# Mutating a minibinder against the SMI1/KNR4 family protein SUKH-1

The target is SUKH-1, an SMI1/KNR4 family protein from Aquabacterium commune. Its site combines helices and loops, with exposed hydrophobic side chains among polar groups.

Target sequence: MGCSLPNEYREFLVGHNGGRPVPYWFSYIDESGQEDTDGVSSLYGLGFWVPDYRNLQIVHQRFSGRIPPEILAIGDDPCGNQICIATQGERQGQLFLWNHEDEHTPPTYRNVIFLADTFNHFINGLHESQNNGITSLNIAIQKDNVADLEKLLAKDADLEETDQFGRTMLENAAIANALRAFEWLYSRGANPRNSLSLAQENARFFPEHERMVKLIAHLTQHQ

Starting minibinder, 63 residues: MEEKYKYYKVLVRVKKSKSKTFAPGYARINPDGTVDAYIPSKNYKDPKYWISEDDADIIFIDV

Backbone model:
């Protein structure tokens, strides 16, 4: 196996032997031709000391007959998709994303998406979650980091846009007990919606969240 | 029994969701090492809803 590995990837294994890169986000063009982003959960490593879930040889055996034989799984994303590198053929050294949710038997390339021309191009292209701005905003909210919120929030952002849980950024600040972020978003005109009730429910489990309940009541009932 | 849990700030994504966006939540680590996430939301029938790591992607946040 090591003898057929593209040089750049082999050098990575010698120098780092896997792990999670920093930053860990990458951009790609999906099957519909639209730009999307994803995150590296881990890059696999060699050796019997490497845990099974990120061991290159063990993962290779697990996917035997499931991934096209010309590409090798070298890492994953949080959803179980495989980041792969071509080890043979005219695409040798190129990187791909194998979509586990659209797996075919026998394997085909229909669920395989191009990522990068070389391993180093992929690694050097890793970035902060700029193309997934909502997740980056939510990280700033969880950390109660207003400076990051100001930096990341688009001037014309729709403060009323909701996430998969039906929550706005302001409601997420209420849930996070992010006092400064809540006040900042409210001062920019965010609608409190269900923020008070969400904070009250949280305070039943997290008594320190009573500070958020008091803040919301103060801001919304005296206006 | 309640004082046995430590809660962690996390970002959560439901695996069945089409969204790749992670959103604020909390997590606890069970005695057997498994992780549950807490997702307060009006889109779930119980805002105290706990979801297992089998059904969610969870990112722990250093705060």
């Amino acid at each position: 196996m090591g003898c057929s590995l593209p040089n750049e990837y082999r050098e990575f294994l010698v120098g780092h032997n896997g792990g999670r890169p920093v930053p860990y986000w990458f951009s790609y063009i999906d099957e519909s031709g639209q730009e999307d982003t994803d995150g590296v959960s881990s890059l696999y490593g060699l050796g019997f000391w490497v845990p099974d879930y990120r061991n290159l040889q063990i993962v290779h055996q697990r996917f035997s007959g499931r991934i096209p034989p010309e590409i090798l799984a070298i890492g994953d994303d949080p959803c179980g998709n495989q980041i792969c590198i071509a080890t043979q053929g005219e695409r040798q050294g190129q990187l791909f994303l194998w979509n586990h949710e659209d797996e075919h038997t026998p394997p085909t390339y229909r669920n395989v998406i191009f990522l990068a021309d070389t391993f180093n191009h992929f690694i050097n292209g890793l970035h902060e979650s700029q193309n997934n701005g909502i997740t980056s905003l939510n990280i700033a909210i969880q950390k109660d980091n207003v400076a990051d919120l100001e930096k990341l929030l688009a001037k014309d952002a729709d403060l009323e846009e909701t996430d998969q849980f039906g929550r706005t950024m302001l409601e997420n600040a209420a849930i996070a007990n992010a006092l400064r972020a809540f006040e900042w978003l409210y001062s920019r005109g965010a609608n409190p919606r269900n923020s008070l009730s969400l904070a009250q429910e949280n305070a039943r489990f997290f008594p320190e969240h009573e500070r958020m309940v008091k803040l919301i009541a103060h801001l919304t009932q005296h206006q | 029994m309640e004082e046995k849990y430590k809660y962690y700030k996390v970002l959560v994504r439901v695996k069945k969701s089409k969204s790749k966006t992670f959103a604020p939540g909390y997590a606890r680590i069970n005695p057997d090492g498994t992780v549950d996430a807490y997702i307060p939301s009006k889109n779930y029938k119980d805002p105290k809803y706990w979801i297992s790591e089998d059904d969610a992607d969870i990112i722990f946040i250093d705060v």

Phe165 projects from a target loop, Ile175, Phe205 and Phe206 offer further nonpolar surface, and Thr135, Asn138 and Gln142 offer hydrogen bonds. Below, residues numbered up to 63 are the binder's, and higher numbers are the target's. All structures and outcomes here are computed predictions, not measurements.

## P24G and I39Y

Problem: Do P24G and I39Y tend to improve or spoil binding?

Solution: They are predicted to spoil it badly. Pro24 sat against target Asn138, Gln142 and Asn172, and loop residue Ile39 against Phe165. The mutant has no reliable pose. Glycine may loosen the second strand, or tyrosine may crowd Phe165. The start remains the running best.

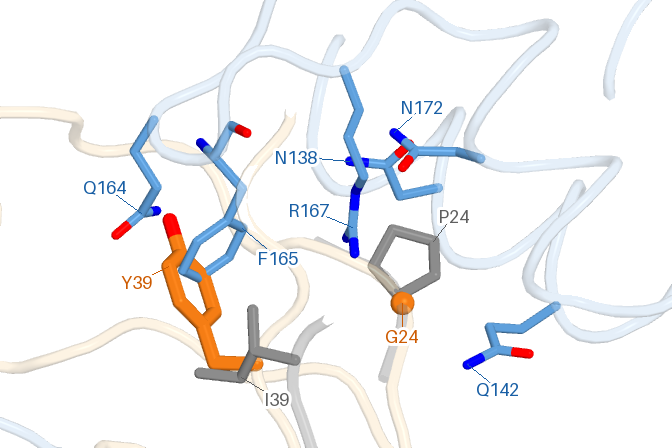
P24G and I39Y on the earlier pose, with old side chains gray, new ones orange, and target residues, including Asn138 and Phe165, blue. Only one of the repeated predictions is pictured each time, with dashes for its possible hydrogen bonds; the text counts only contacts that most of the models share.

## L11K, R13E and A23I

Problem: Do L11K, R13E and A23I improve complementarity at the interface?

Solution: No, predicted binding worsens greatly. Leu11 lay against target Asn138 and Ile139, Ala23 met Phe165, and Arg13 grazed Cys79. No convincing complex forms, perhaps because lysine puts charge on nonpolar surface or isoleucine needs too much room.

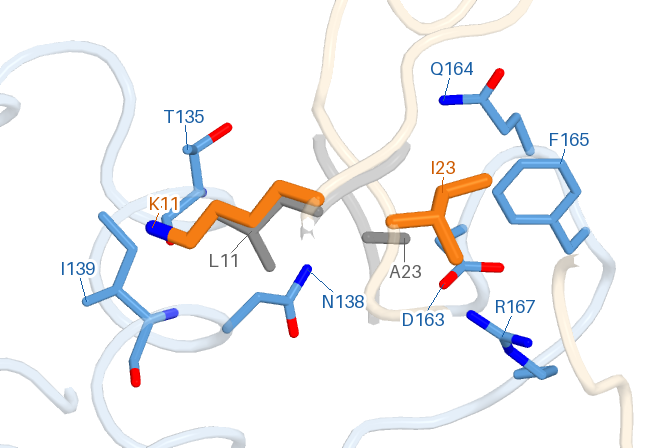
A23I and L11K on the earlier pose, near target Ile139 and Phe165.

## Y7H, Y44M and K48E

Problem: Is complex formation favoured or disfavoured by Y7H, Y44M and K48E?

Solution: Disfavoured, the prediction says, and the pose becomes uncertain. Of these residues, only first-strand Tyr7 steadily touched the target, at Phe206. The smaller, more polar histidine may cover that ring poorly.

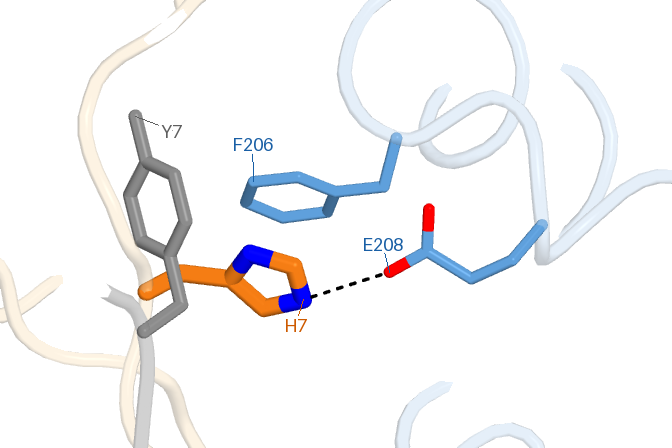
Y7H beside target Phe206 and Glu208.

## F22E and Y26E

Problem: Would you expect F22E and Y26E to help this binder engage?

Solution: No, they are expected to hinder it severely. Phe22 rested on target Pro78, and Tyr26 on Ile175, Phe206 and His209. No dependable pose remains, plausibly because carboxylates are costly to bury against such surfaces.

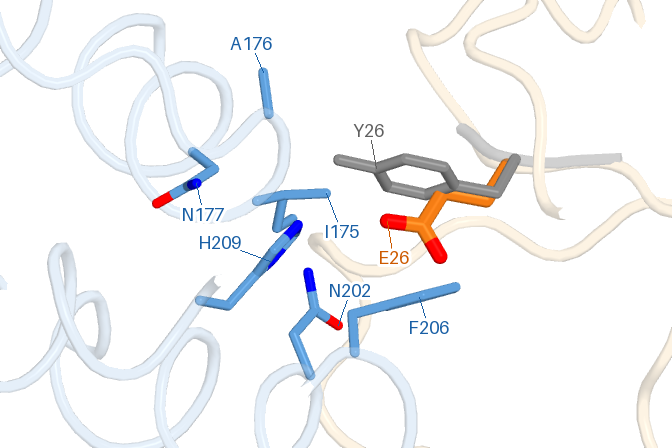
Y26E on the earlier pose, near target Ile175, Phe206 and His209.

## Y38S and P40W

Problem: Do Y38S and P40W impair binding?

Solution: Yes, predicted binding is heavily impaired. Tyr38 hydrogen-bonded to target Asn202 and met Phe205 and Phe206, while Pro40 touched Ile175 and bonded through its backbone to Arg167. Serine removes aromatic surface and tryptophan adds bulk, so either could explain why the mutant finds no clear placement.

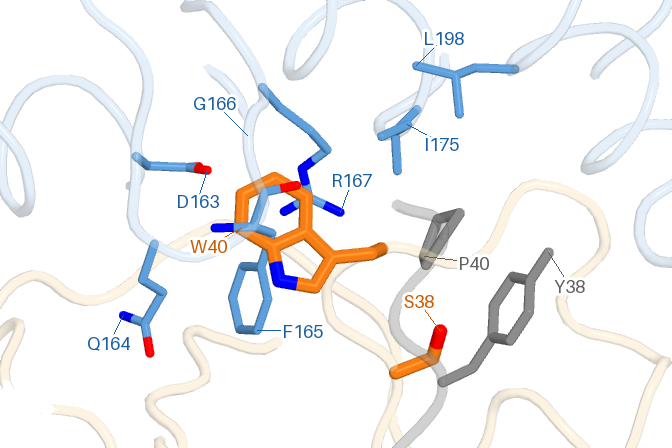
P40W and Y38S on the earlier pose, near target Arg167 and Ile175.

## Y8K, I39T and P47S

Problem: Which direction does affinity move with Y8K, I39T and P47S?

Solution: Steeply downward in the prediction, with no settled pose. Only Ile39 had a steady partner, target Phe165, to which threonine offers less nonpolar surface. The other mutations might disturb the binder's fold.

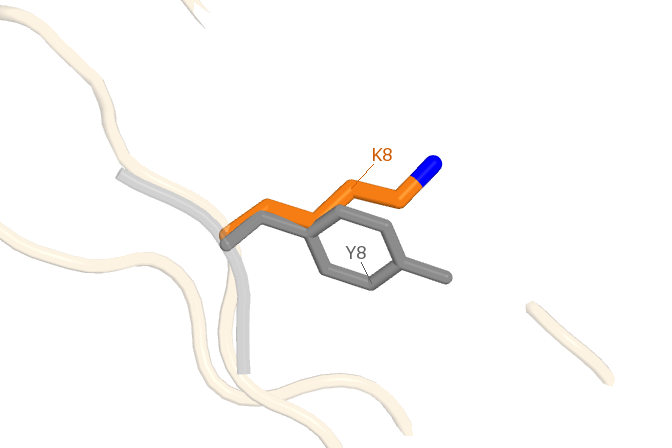
Y8K on the earlier pose, with no target residue nearby.

## Y7Q and D57E

Problem: Do Y7Q and D57E tend to improve or spoil binding?

Solution: They spoil modelled binding badly, leaving the pose unresolved. Glutamine removes the ring that met target Phe206, while glutamate lengthens a fourth-strand side chain beside Pro78. Both Tyr7 replacements suggest that tyrosine matters here, though neither was tested alone.

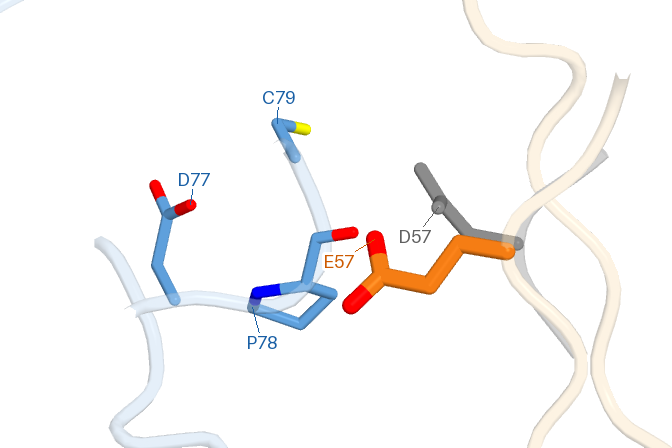
D57E on the earlier pose, near target Asp77, Pro78 and Cys79.

## V12L and Y26F

Problem: Do V12L and Y26F improve the fit to the target?

Solution: No, predicted binding worsens. Leu12 reaches target Phe165, which valine only brushed. Phe26 keeps the ring's packing but, lacking a hydroxyl, loses the hydrogen bond to Ile175's backbone. These contacts do not reveal which change is costly.

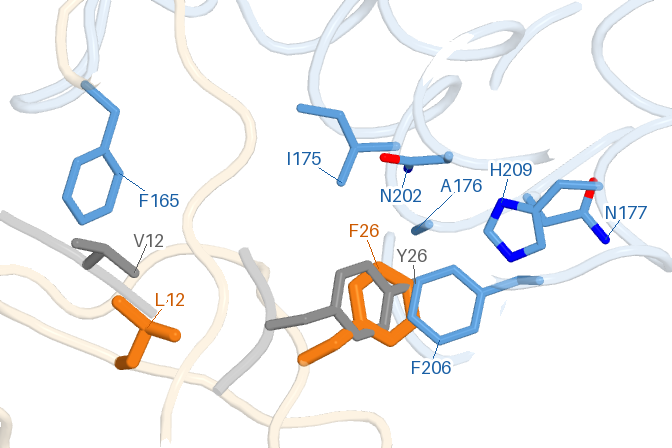
Y26F and V12L with target Phe165, Ile175 and Phe206.

## T21N and Y26I

Problem: Is complex formation favoured or disfavoured by T21N and Y26I?

Solution: Favoured, by prediction, and this mutant becomes the running best. Asn21 keeps threonine's contacts with target Ile134 and Gln164. Ile26 gives up Ile175 and His209 and lies against Phe205 and Phe206, so the tyrosine's hydrogen bond appears dispensable.

Elsewhere, Tyr7 gains Phe205, Lys9 trades Gln142 for Phe206, and Tyr38 bonds to Glu201, although Val14 loses its backbone bond to Gln164. A compact, branched side chain may let the strands settle against the target's aromatic pair, but Asn21 could also contribute.

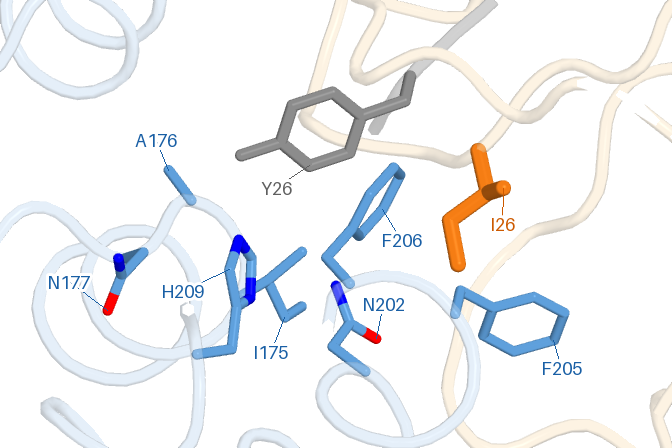
Y26I with target Ile175, Phe205 and Phe206.

## V10T and R13I

Problem: Would you expect V10T and R13I to help engagement?

Solution: No, they are predicted to hinder it greatly. In the running best, Arg13 touches target Cys79 and forms a salt bridge with Glu101, while Val10 only skims Gln142. Isoleucine cannot pair with that charge, which may be why no trustworthy pose emerges.

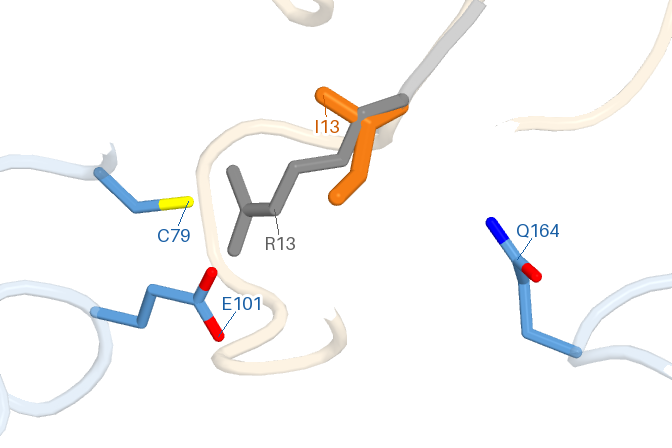
R13I on the earlier pose, near target Cys79 and Glu101.

## D46P and I59L

Problem: Do D46P and I59L impair binding?

Solution: No, they improve predicted binding, and both are carried forward. Neither position steadily touches the target before or after, but Tyr44 now reaches target Phe165. Proline restricts the backbone and may hold their shared loop in a useful shape, while Leu59 might adjust the fourth strand.

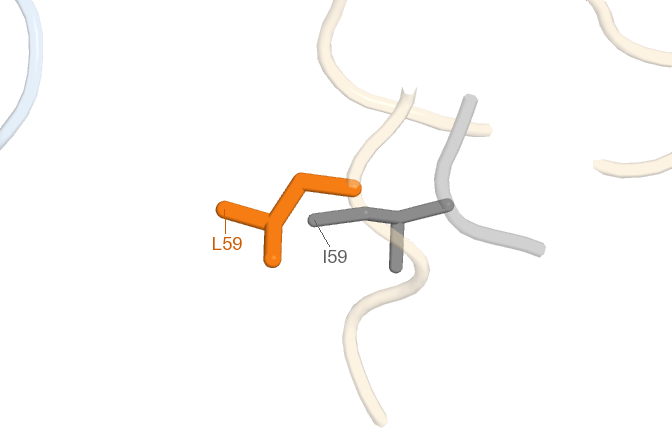
I59L, with no target residue nearby.

## K18E and I39R

Problem: Which way does affinity move with K18E and I39R?

Solution: Computed affinity moves far downward. Position 18 stays off the interface and Arg39 still meets target Phe165, but the binder shifts. Lys9 and Val10 lose hydrogen bonds to Ala176 and Gln142, and Arg13 loses its salt bridge. A long, charged side chain may keep a local contact while displacing distant ones.

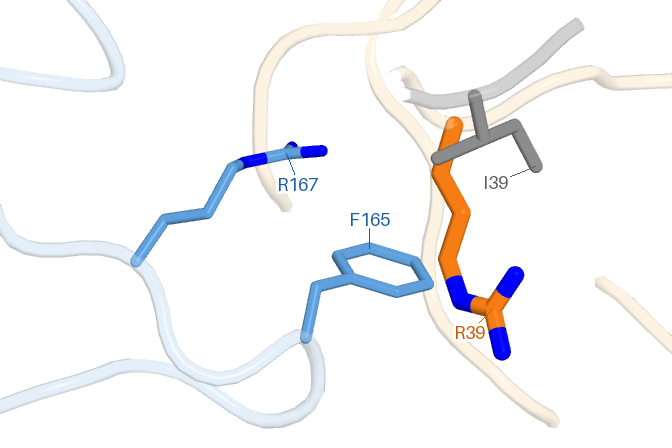
I39R beside target Phe165 and Arg167.

## F22I, Y44T and D62E

Problem: Do F22I, Y44T and D62E tend to improve or spoil binding?

Solution: They tend to spoil it in the prediction. Ile22 preserves phenylalanine's contacts, and position 62 stays peripheral. Thr44, however, loses target Phe165, and Tyr38 loses packing against Glu201 and Phe205. Those losses seem to outweigh gains elsewhere, such as Pro24 reaching Ile175.

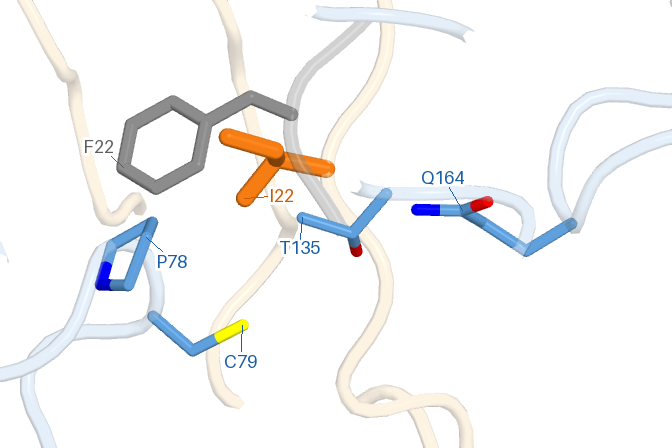
F22I beside target Pro78 and Thr135.

## Y8R, K9V and N43S

Problem: Do Y8R, K9V and N43S improve complementarity?

Solution: Yes, predicted binding improves, and all three join the running best. Positions 8 and 43 remain marginal contacts. Val9 keeps lysine's packing against target Ala176 and Phe206, drops its hydrogen bond to Ala176, and takes over from Val10 in bonding through the backbone to Gln142. Pro24 gains Ile175, while Leu11 loses Gln142. Valine suits both strands and nonpolar neighbours, making it a plausible but unproven cause.

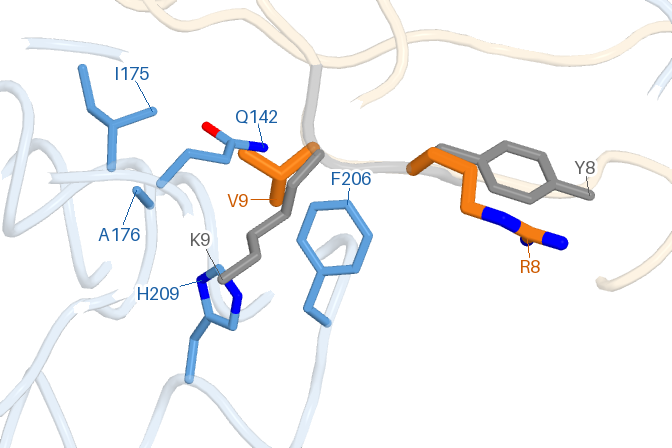
K9V and Y8R near target Gln142, Ala176 and Phe206, with the old binder laid onto the new pose.

## S41Q and F60W

Problem: Is complex formation favoured or disfavoured by S41Q and F60W?

Solution: Disfavoured, as modelled. Ser41 hydrogen-bonded to the backbone of target Phe165, whereas Gln41 merely brushes Leu198. Tyr44 also leaves Phe165, though Ile61 gains Ile139. Position 60 has no steady contact either way, so glutamine may simply be too long for serine's role.

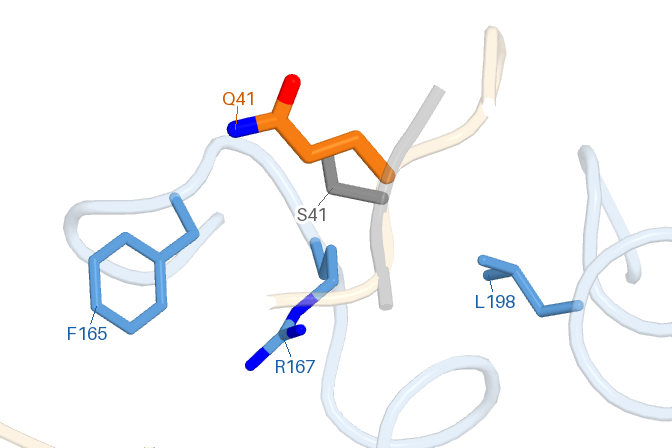
S41Q with target Phe165, Arg167 and Leu198.

## F22H and A23V

Problem: Should F22H and A23V help the binder engage?

Solution: No, they are expected to hinder it severely. His22 keeps its backbone bonds but loses target Pro78, while Val23 still meets Asp163 and Phe165. The binder shifts: Ser43, Lys45 and Pro46 engage Phe165 in place of Tyr44, and Tyr38 loses Glu201. Added polarity at 22 or bulk at 23 could be responsible.

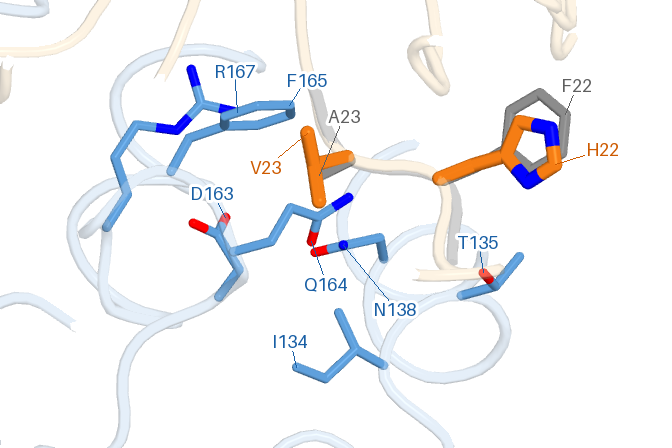
F22H and A23V near target Thr135 and Phe165, with the old binder laid onto the new pose.

## K20V and P40S

Problem: Do K20V and P40S impair binding?

Solution: Yes, predicted binding suffers greatly. Position 20 hardly touches the target either way. Ser40 keeps the backbone bond to target Arg167 and adds a hydrogen bond to Asn202, but loses Ile175, and Phe22 leaves Pro78. The new bond apparently cannot replace proline's packing and rigidity.

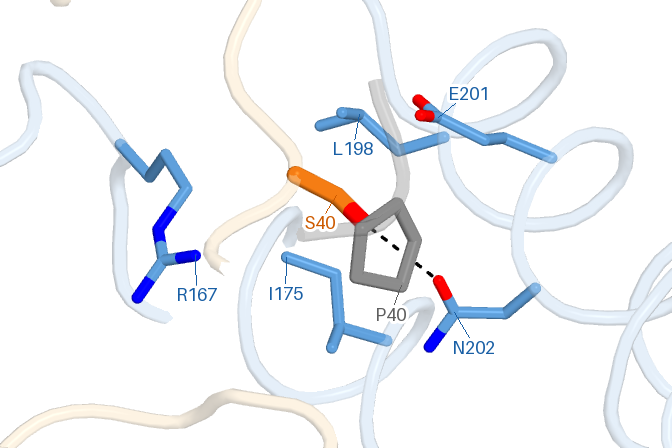
P40S with target Arg167, Ile175 and Asn202.

## V12A and P40V

Problem: Which direction does affinity move with V12A and P40V?

Solution: Sharply downward in the prediction, with no credible pose. Val12 only grazed target Gln164 and Phe165, so suspicion falls on position 40. Valine is nonpolar too, suggesting that proline's ring shape matters beyond hydrophobicity.

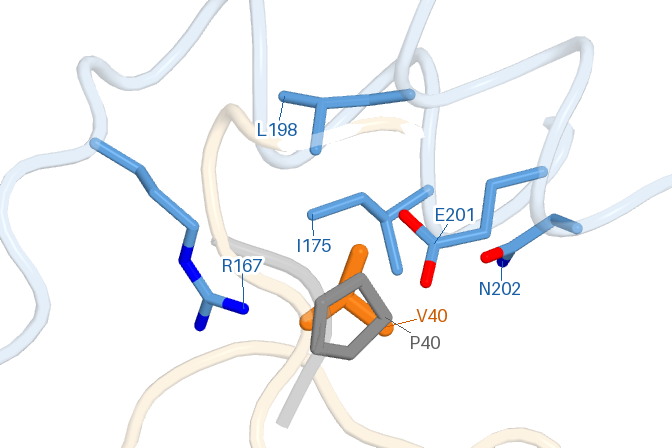
P40V on the earlier pose, near target Arg167 and Ile175.

## What this target wants

The overall best carries Y8R, K9V, T21N, Y26I, N43S, D46P and I59L. It is predicted to bind far better than the start, with a confidently modelled interface.

Final sequence: MEEKYKYRVVLVRVKKSKSKNFAPGIARINPDGTVDAYIPSKSYKPPKYWISEDDADILFIDV

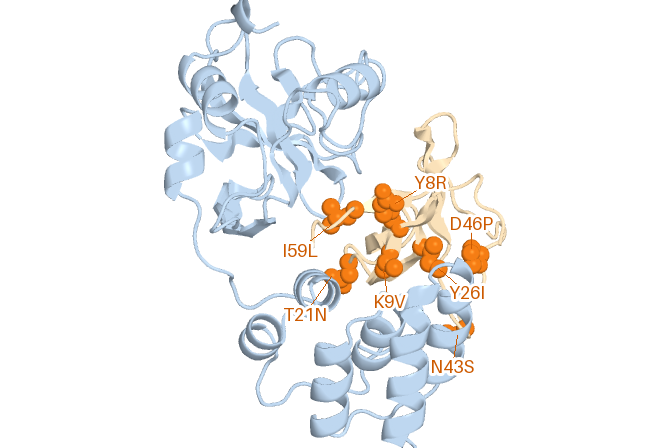
The final complex, with the target pale blue, the binder pale orange and changed side chains as orange spheres.

Because mutations came in groups, preferences at single positions are inferences. The predictions favour covering target Phe205 and Phe206 with aromatic Tyr7 and compact, nonpolar Val9 and Ile26. Around target Phe165, they favour small Ala23, hydrophobic Val14 and Ile39, aromatic Tyr44, and short Ser41 bonding to the target's backbone.

They also favour keeping Pro24 and Pro40, which both meet target Ile175 and bond to Arg167, along with Leu11 against Ile139 and Phe22 against Pro78. Arg13 supplies a positive charge for target Glu101, and Tyr38 a hydrogen bond for Glu201.

The predictions argue against charge at binder positions 11, 22, 26 and 39, extra bulk at 23 and 41, and replacing either interface proline.